Student: What chemical problem does this site pose?

Tutor: The target, a four helix bundle protein from Bacteroidota, presents helices where acidic side chains mingle with greasy patches and a few basic groups. A binder has to cover the grease without stranding the charges.

Student: Here is the target: MWPLYLADTKNFFIIARGSVTETMEHLSAAYDEKYIDENELNAGDAKCELVFKLVNGYINYLEKSKAQSK

And the starting nanobody: QVQLQESGGGLVQAGGSLRLSCAASGRTHRIRGMGWFRKAPGKEREFVAAIYIILGTEYYADSVKGRFAFSRDNAKNTVYLQMNSLKPEDTAVYYCVAASRLSAEIYEPDVYNYWGQGTQVTVSS

Backbone model:
């Protein structure tokens, strides 16, 4: 039986993944309003993409763990 | 407002190769992912491949892994799909797609905001 604290942990990471997507929208808006330049936008997007990949990888690991617990 | 222009489709014998191209224009700084879907007659649209634009993380459908590969020309906002070892089962209209958001649901057509007109790939036996 997959424990409840792992389900809560997965949910927190799902929220974090959504926050990364929201941050990228803020970066685009900042670029559009000229608060940041293209180099700053690209650097921020690269960091966000990396975090998204890592967070999503962990969510997938937890989903595999749940499926294996029967 | 992003426009996608595909090219490179055609007729090829089984075992052959084609390279699809997709050029993005318009507000391209909003693009976070690009990829390809395909539709064969009598089948639903099928995910083929996707790439996250900045870091270049690539995703492939199991049916094309090892045979299809991305490359890109960063200066021209263009992605390419090199399709090798083609099979009759690869026959379809191939659509370039783009997404303005990263998503874990990369296999789902609804994730992609922008779609090209499609290019026919026909693989004869």
């Amino acid at each position: 039986m997959w424990p409840l604290y792992l389900a809560d942990t997965k949910n927190f990471f799902i929220i974090a993944r959504g926050s990364v997507t929201e941050t990228m929208e803020h970066l685009s808006a900042a670029y559009d309003e000229k608060y940041i330049d293209e180099n700053e936008l690209n650097a921020g997007d690269a960091k966000c993409e990396l975090v998204f990949k890592l967070v999503n990888g962990y969510i997938n690991y937890l989903e595999k763990s749940k499926a294996q617990s029967k | 407002q992003v426009q996608l222009q595909e090219s490179g489709g055609g007729l090829v014998q089984a075992g052959g190769s084609l390279r699809l191209s997709c050029a993005a224009s318009g507000r391209t700084h909003r693009i976070r992912g690009m990829g390809w879907f395909r539709k064969a007659p009598g089948k639903e649209r099928e995910f083929v491949a996707a790439i996250y634009i900045i870091l270049g993380t690539e995703y492939y459908a199991d049916s094309v892994k090892g045979r299809f590969a991305f490359s890109r020309d960063n200066a021209k906002n263009t992605v390419y799909l090199q399709m090798n070892s083609l099979k009759p089962e690869d026959t379809a209209v191939y659509y370039c797609v783009a997404a303005s958001r990263l998503s874990a649901e990369i296999y789902e057509p609804d994730v992609y905001n922008y779609w090209g007109q499609g290019t026919q790939v026909t693989v004869s036996s």

Tutor: Numbering is sequential along each chain, not by an antibody scheme. Every structure and every effect on binding here is a computed prediction, not a measurement. Each round mutates the template, the best binder so far.

Student: We begin with I53P and L55A in CDR2. Ile53 grazes target Glu49, while Leu55 lies against Ala46, Glu49 and Leu50 and hydrogen-bonds to Glu49 through its backbone.

Tutor: Predicted affinity holds steady, so the template stands. Pro53 makes no lasting contact, and Ala55 keeps only the backbone bond. Binder Ile54 now leans on Glu49 as Tyr52 leaves it, which may help offset the lost leucine packing.

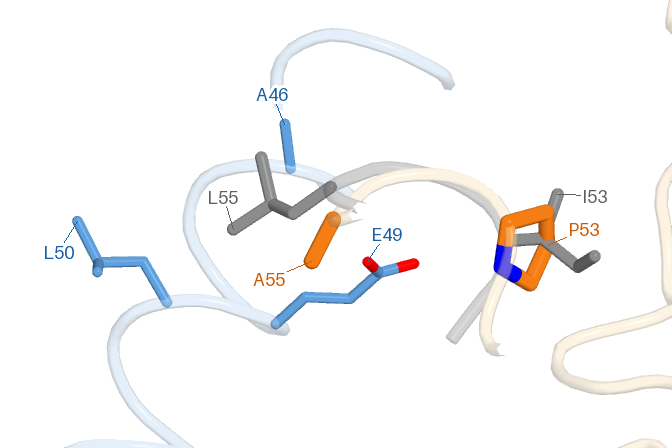
L55A and I53P near target Ala46, Glu49 and Leu50, with old side chains gray, new ones orange and target residues blue. The close-ups each come from a single predicted structure, whose polar contacts are dashed; the discussion ignores those that don't recur across predictions.

Student: What about R32H in CDR1? Arg32 rests on target Met24, hydrogen-bonds to its backbone and to Ser28, and forms a salt bridge with Asp45.

Tutor: There is no real change in predicted affinity, and Arg32 stays. Histidine retains just the Met24 packing, but binder His29 picks up a hydrogen bond to Ser28, perhaps compensating.

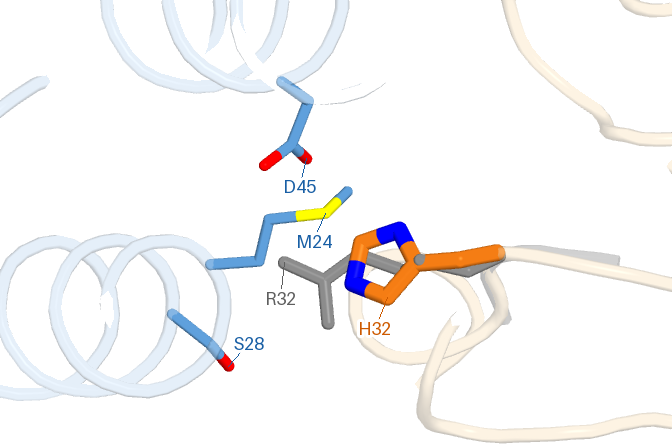
R32H beside target Met24, Ser28 and Asp45.

Student: Next come R30K, Y52D and S103E. Arg30 pairs with target Asp32, Tyr52 sits against Glu49 and Phe52, and Ser103 brushes Phe52.

Tutor: Predicted affinity decreases sharply, and all three are dropped. The variant cannot be placed reliably, so its contacts are unknown. An aspartate near target Glu49 could be repelled, but no mutation is isolated.

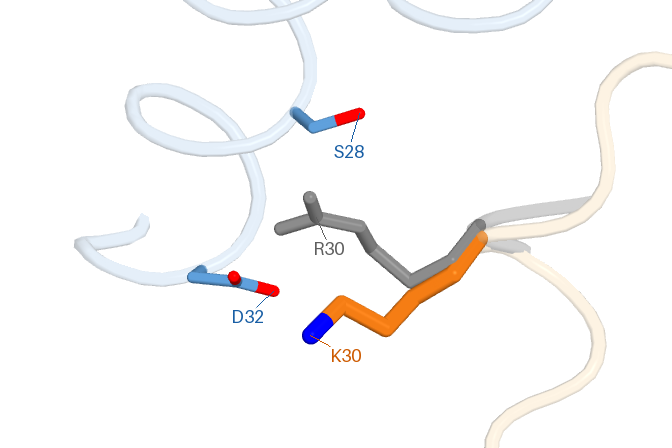
R30K with target Ser28 and Asp32, the variant overlaid on the earlier design's pose.

Student: And I54A? Ile54 touches target Asp45 and Ala46, and its backbone bonds to Glu49.

Tutor: This increases predicted affinity and joins the template. Alanine keeps those contacts and also nestles against Glu49. A methyl group probably fits this close to the helix more easily than a branched chain.

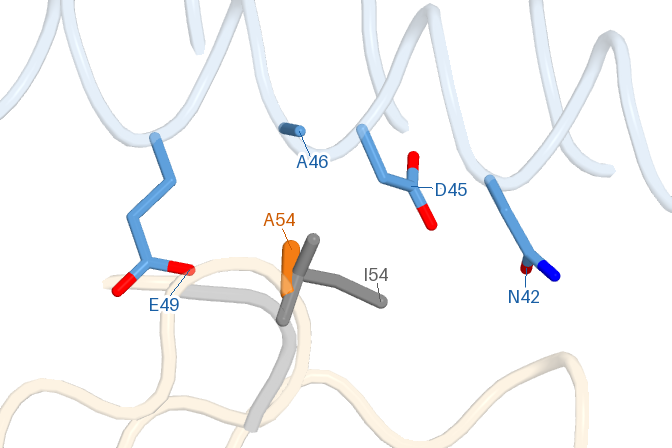
I54A among target Asn42, Asp45, Ala46 and Glu49.

Student: Now T57S, R101N and S103E. Thr57 touches and hydrogen-bonds to target Lys53. In CDR3, Arg101 covers Thr21 and pairs with Glu25, and Ser103 skims Phe52.

Tutor: Predicted affinity stays level, and none is kept. Ser57 bonds to both Glu49 and Lys53, and Glu103 remains peripheral. Asn101 touches Thr21 and Met24 and bonds to Glu25 and the Thr21 backbone, so neutral hydrogen bonds may substitute for the salt bridge.

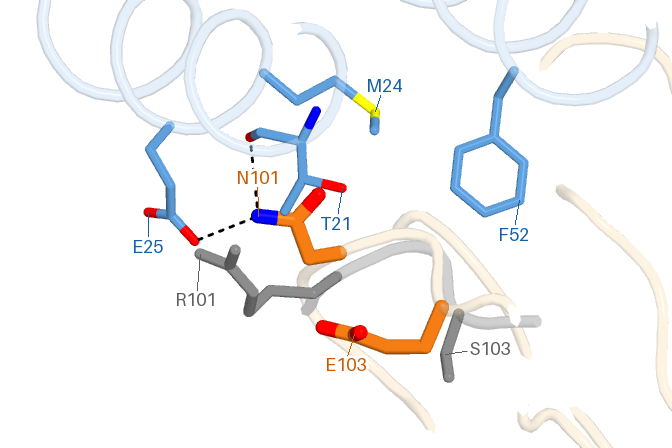
R101N and S103E with target Thr21, Met24, Glu25 and Phe52.

Student: How do R27L and S103D fare? Arg27 makes a salt bridge to target Asp32, and Ser103 has only its faint contact with Phe52.

Tutor: They leave predicted affinity essentially unchanged and are set aside. Leu27 loses touch with the target, Asp103 hardly reaches Phe52, and binder Tyr52 settles against that ring. The bridge may be dispensable because binder His29 and Arg30 also engage Asp32.

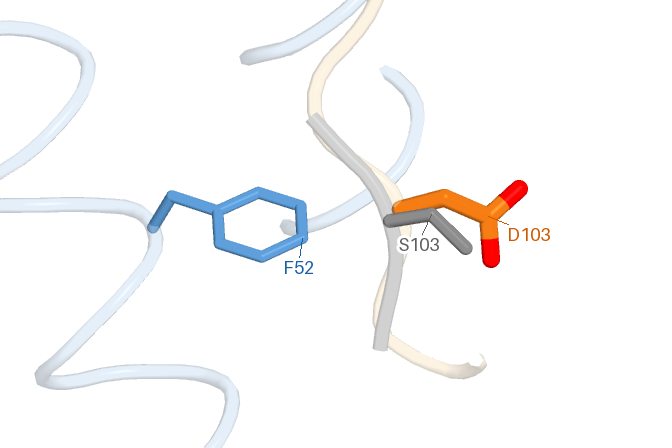
S103D near target Phe52.

Student: Suppose R27L comes with Y52M and L55F. Arg27 pairs with target Asp32, Tyr52 leans on Glu49, and Leu55 spans Ala46, Glu49 and Leu50.

Tutor: Predicted affinity decreases, so the template stays. Leu27 again finds no partner, and Met52 still meets Glu49. Phe55 gives up Ala46, and binder Thr57 loses its bond to Lys53. Since R27L was tolerated earlier, suspicion falls on the CDR2 pair, without separating them.

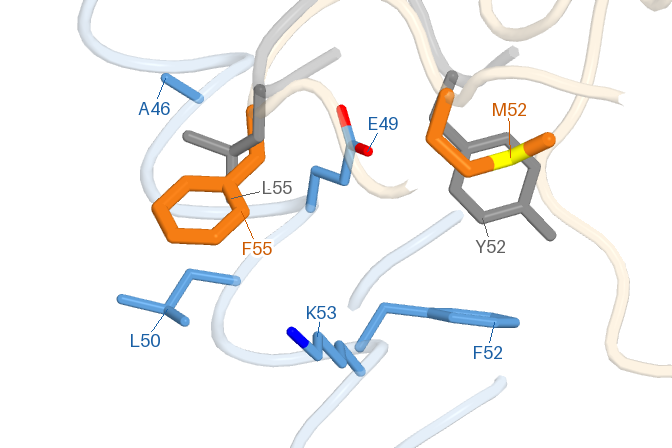
L55F and Y52M with target Ala46, Glu49, Leu50, Phe52 and Lys53.

Student: What does Y52W do, given that the tyrosine lies against target Glu49?

Tutor: Predicted affinity is much as before, and tyrosine remains. Tryptophan spreads over Glu49, Phe52 and Lys53, while binder Arg30 and Arg32 gain salt bridges to Glu25. Extra contact evidently need not bring a predicted gain.

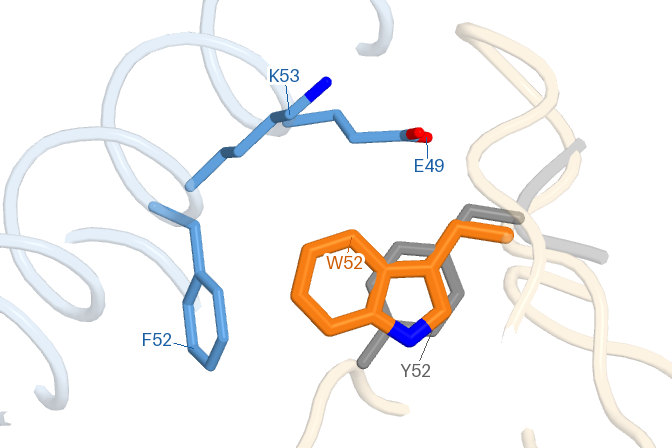
Y52W against target Glu49, Phe52 and Lys53.

Student: Then A104L in CDR3. Ala104 only just reaches target Arg17, Phe52 and Asn56.

Tutor: A large decrease in predicted affinity rules it out. Leucine presses on Asn56, and binder Arg101 loses its packing against Thr21. The extra bulk may push the loop out of position.

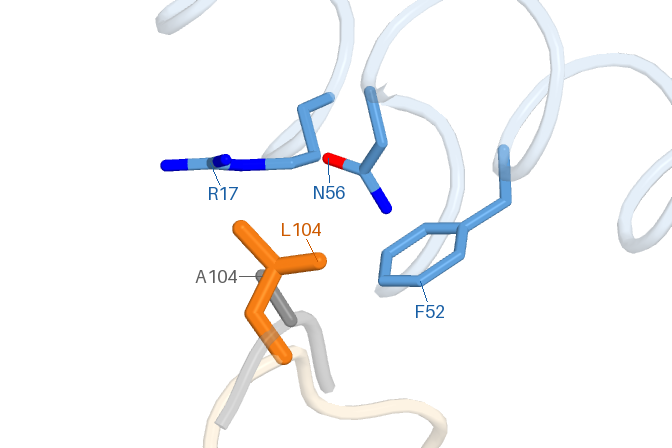
A104L with target Arg17, Phe52 and Asn56.

Student: What about R27M alone, at the arginine paired with target Asp32?

Tutor: Predicted affinity neither increases nor decreases appreciably, so Arg27 stays. Methionine merely grazes Asp32, which supports the idea that this bridge adds little.

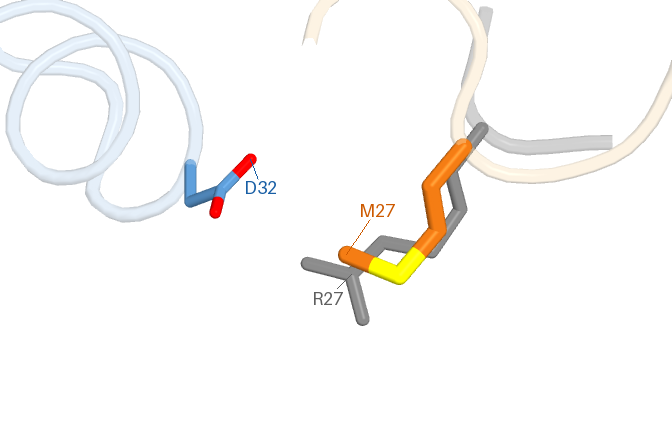
R27M beside target Asp32.

Student: Consider S103Y with A104Y. Both old residues lightly touch target Phe52, and Ala104 also skims Arg17 and Asn56.

Tutor: The pair decreases predicted affinity and is discarded. Tyr103 stays marginal, while Tyr104 contacts Arg17, Asn56 and Asn60, hydrogen-bonding to the last. Crowding at 104 would fit the leucine result, though Tyr103 could contribute.

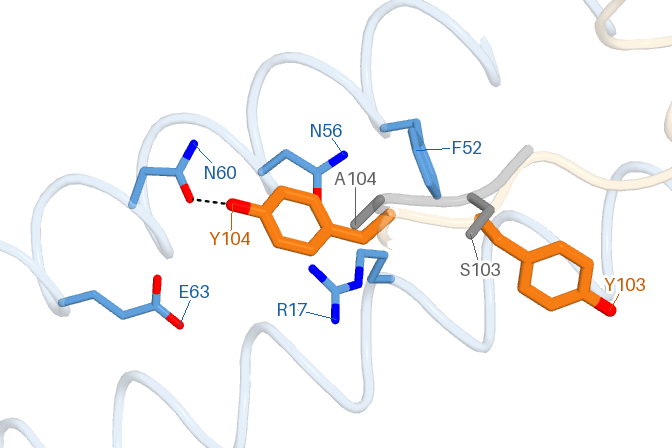
A104Y and S103Y with target Arg17, Phe52, Asn56, Asn60 and Glu63.

Student: And A54E? Ala54 sits against target Asp45, Ala46 and Glu49, with a backbone bond to Glu49.

Tutor: Here predicted affinity decreases, and alanine is retained. Glutamate preserves those contacts but brings its negative charge close to Asp45. Repulsion likely outweighs a new salt bridge between binder Arg30 and target Glu25.

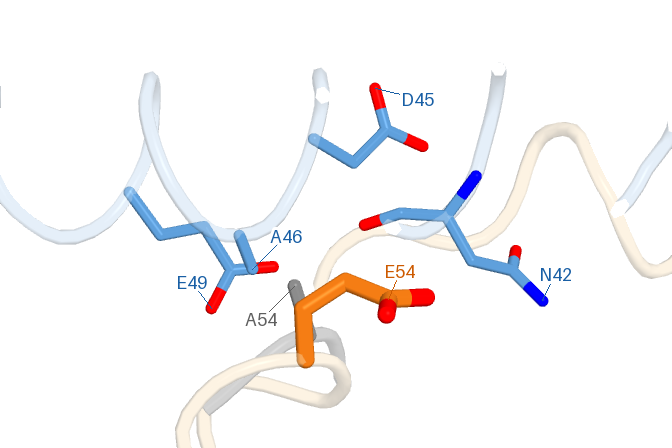
A54E among target Asn42, Asp45, Ala46 and Glu49.

Student: What happens with Y52T, again replacing the ring that leans on target Glu49?

Tutor: Predicted affinity increases, and Thr52 enters the template. Threonine still touches Glu49 and adds a hydrogen bond to it. Its short side chain seems to position a hydroxyl for the carboxylate, a bond that tyrosine, methionine and tryptophan do not make.

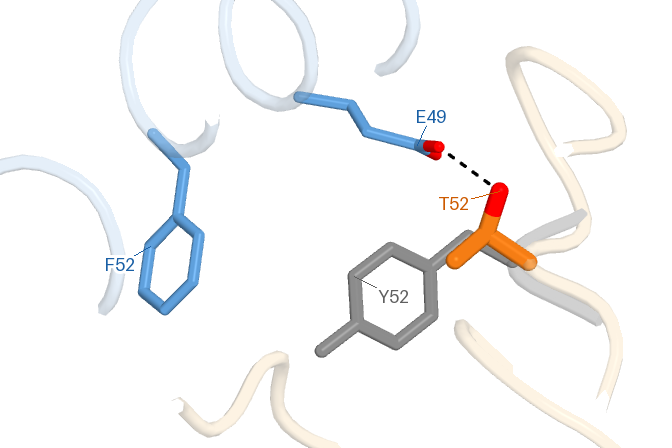
Y52T with target Glu49 and Phe52.

Student: Next, R32K and A99S. Arg32 engages target Met24, Ser28 and Asp45, while Ala99 has no regular partner on the target.

Tutor: Together they increase predicted affinity, and both carry forward. Lysine loses the Met24 backbone bond but keeps the other interactions and lies snugly against Asp45. Ser99 stays off the target. Binder Thr57 gains a bond to Glu49 as Ala54 lets go of it. Lysine may fit better, but serine could also be shaping CDR3.

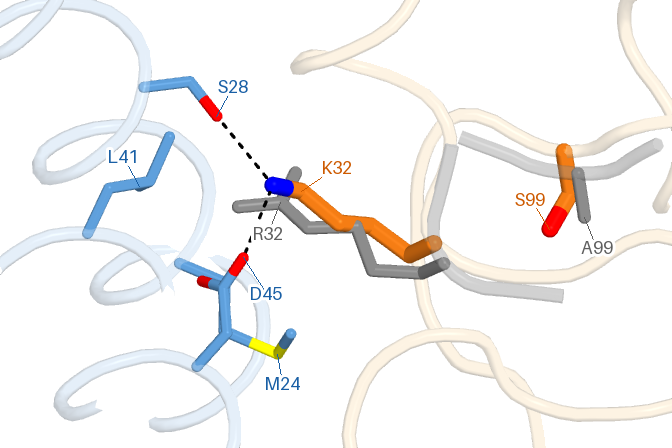
R32K and A99S, with target Met24, Ser28, Leu41 and Asp45.

Student: How about G33A, I106Y and E108L? None of the old residues makes sustained contact with the target.

Tutor: An increase in predicted affinity brings all three into the template. The new residues make no sustained contact either, so the interface offers no explanation. Steadier loops or less negative charge facing an acidic site are possibilities.

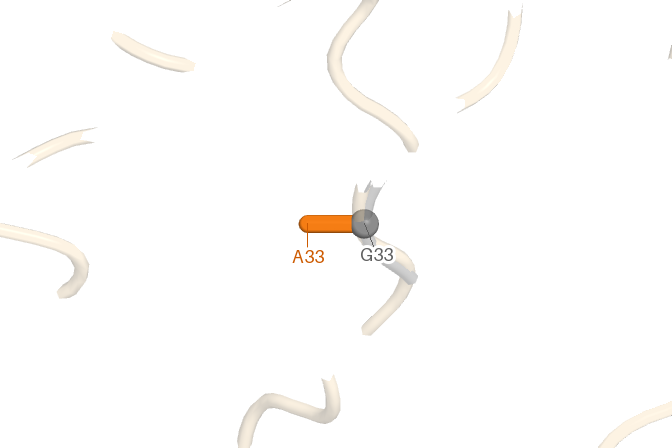
G33A, with no target residue close enough to draw.

Student: And I53M? In this template, Ile53 stays clear of the target.

Tutor: Predicted affinity is unaffected, and isoleucine stays. Methionine finds no partner either, so the swap presumably matters little to the interface.

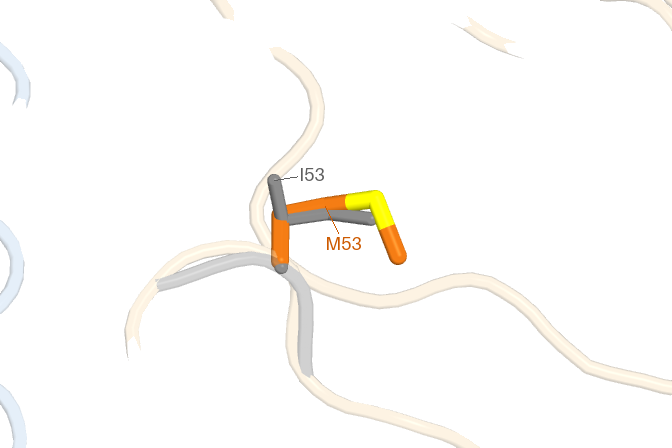
I53M, with no target residue near enough to show.

Student: What of H29F with T52S? His29 lies against target Ser28, Tyr31 and Leu41 and hydrogen-bonds to Asp32. Thr52 touches and bonds to Glu49.

Tutor: Predicted affinity decreases, and neither is kept. The binder shifts, with Phe29 meeting Tyr31 and Glu38 and Ser52 disengaged. Binder Arg27 loses Asp32, Lys32 its bond to Ser28, and Ala54 its contact with Asp45. Phenylalanine cannot supply histidine's hydrogen bond, and serine lacks the methyl that may orient threonine. Either could cause the shift.

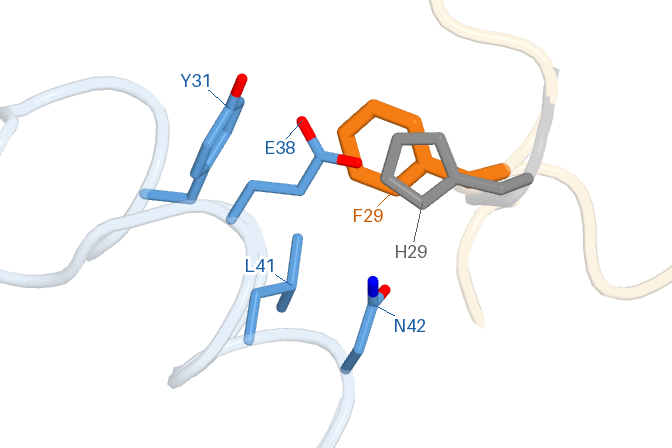
H29F with target Tyr31, Glu38, Leu41 and Asn42, the old binder overlaid on the new pose.

Student: Which design comes out best overall?

Tutor: The one carrying R32K, G33A, Y52T, I54A, A99S, I106Y and E108L. Its predicted affinity is far higher than at the start, and its interface is modelled with confidence.

Its sequence is: QVQLQESGGGLVQAGGSLRLSCAASGRTHRIKAMGWFRKAPGKEREFVAAITIALGTEYYADSVKGRFAFSRDNAKNTVYLQMNSLKPEDTAVYYCVASSRLSAEYYLPDVYNYWGQGTQVTVSS

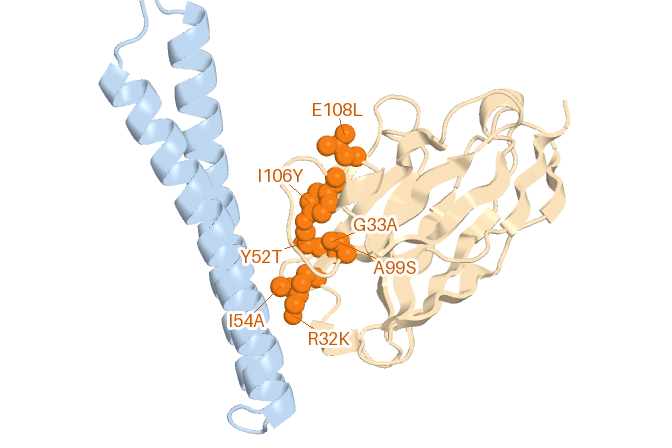
The final complex, with the target pale blue, the binder pale orange and side chains that differ from the start as orange spheres.

Student: So what does this target want from a binder?

Tutor: The predictions favor hydrogen-bond donors and positive charges facing its acids. Target Glu49 is the hub, held by the hydroxyls of binder Thr52 and Thr57 and the backbone of Leu55. In CDR1, Lys32 meets target Asp45 and Ser28, while His29 and Arg30 hold Asp32, with Arg27 replaceable. In CDR3, Arg101 pairs with Glu25, though a neutral donor may serve.

Around these, the predictions favor modest nonpolar side chains: alanine at 54, Leu55 over target Ala46 and Leu50, and Leu102, never varied, over Met24 and Phe52. They argue against an acid at 54, bulk at 104 and, less certainly, replacing His29 and Thr52 together. Larger side chains that merely add contact bring no predicted gain here, whereas mutations away from the interface can.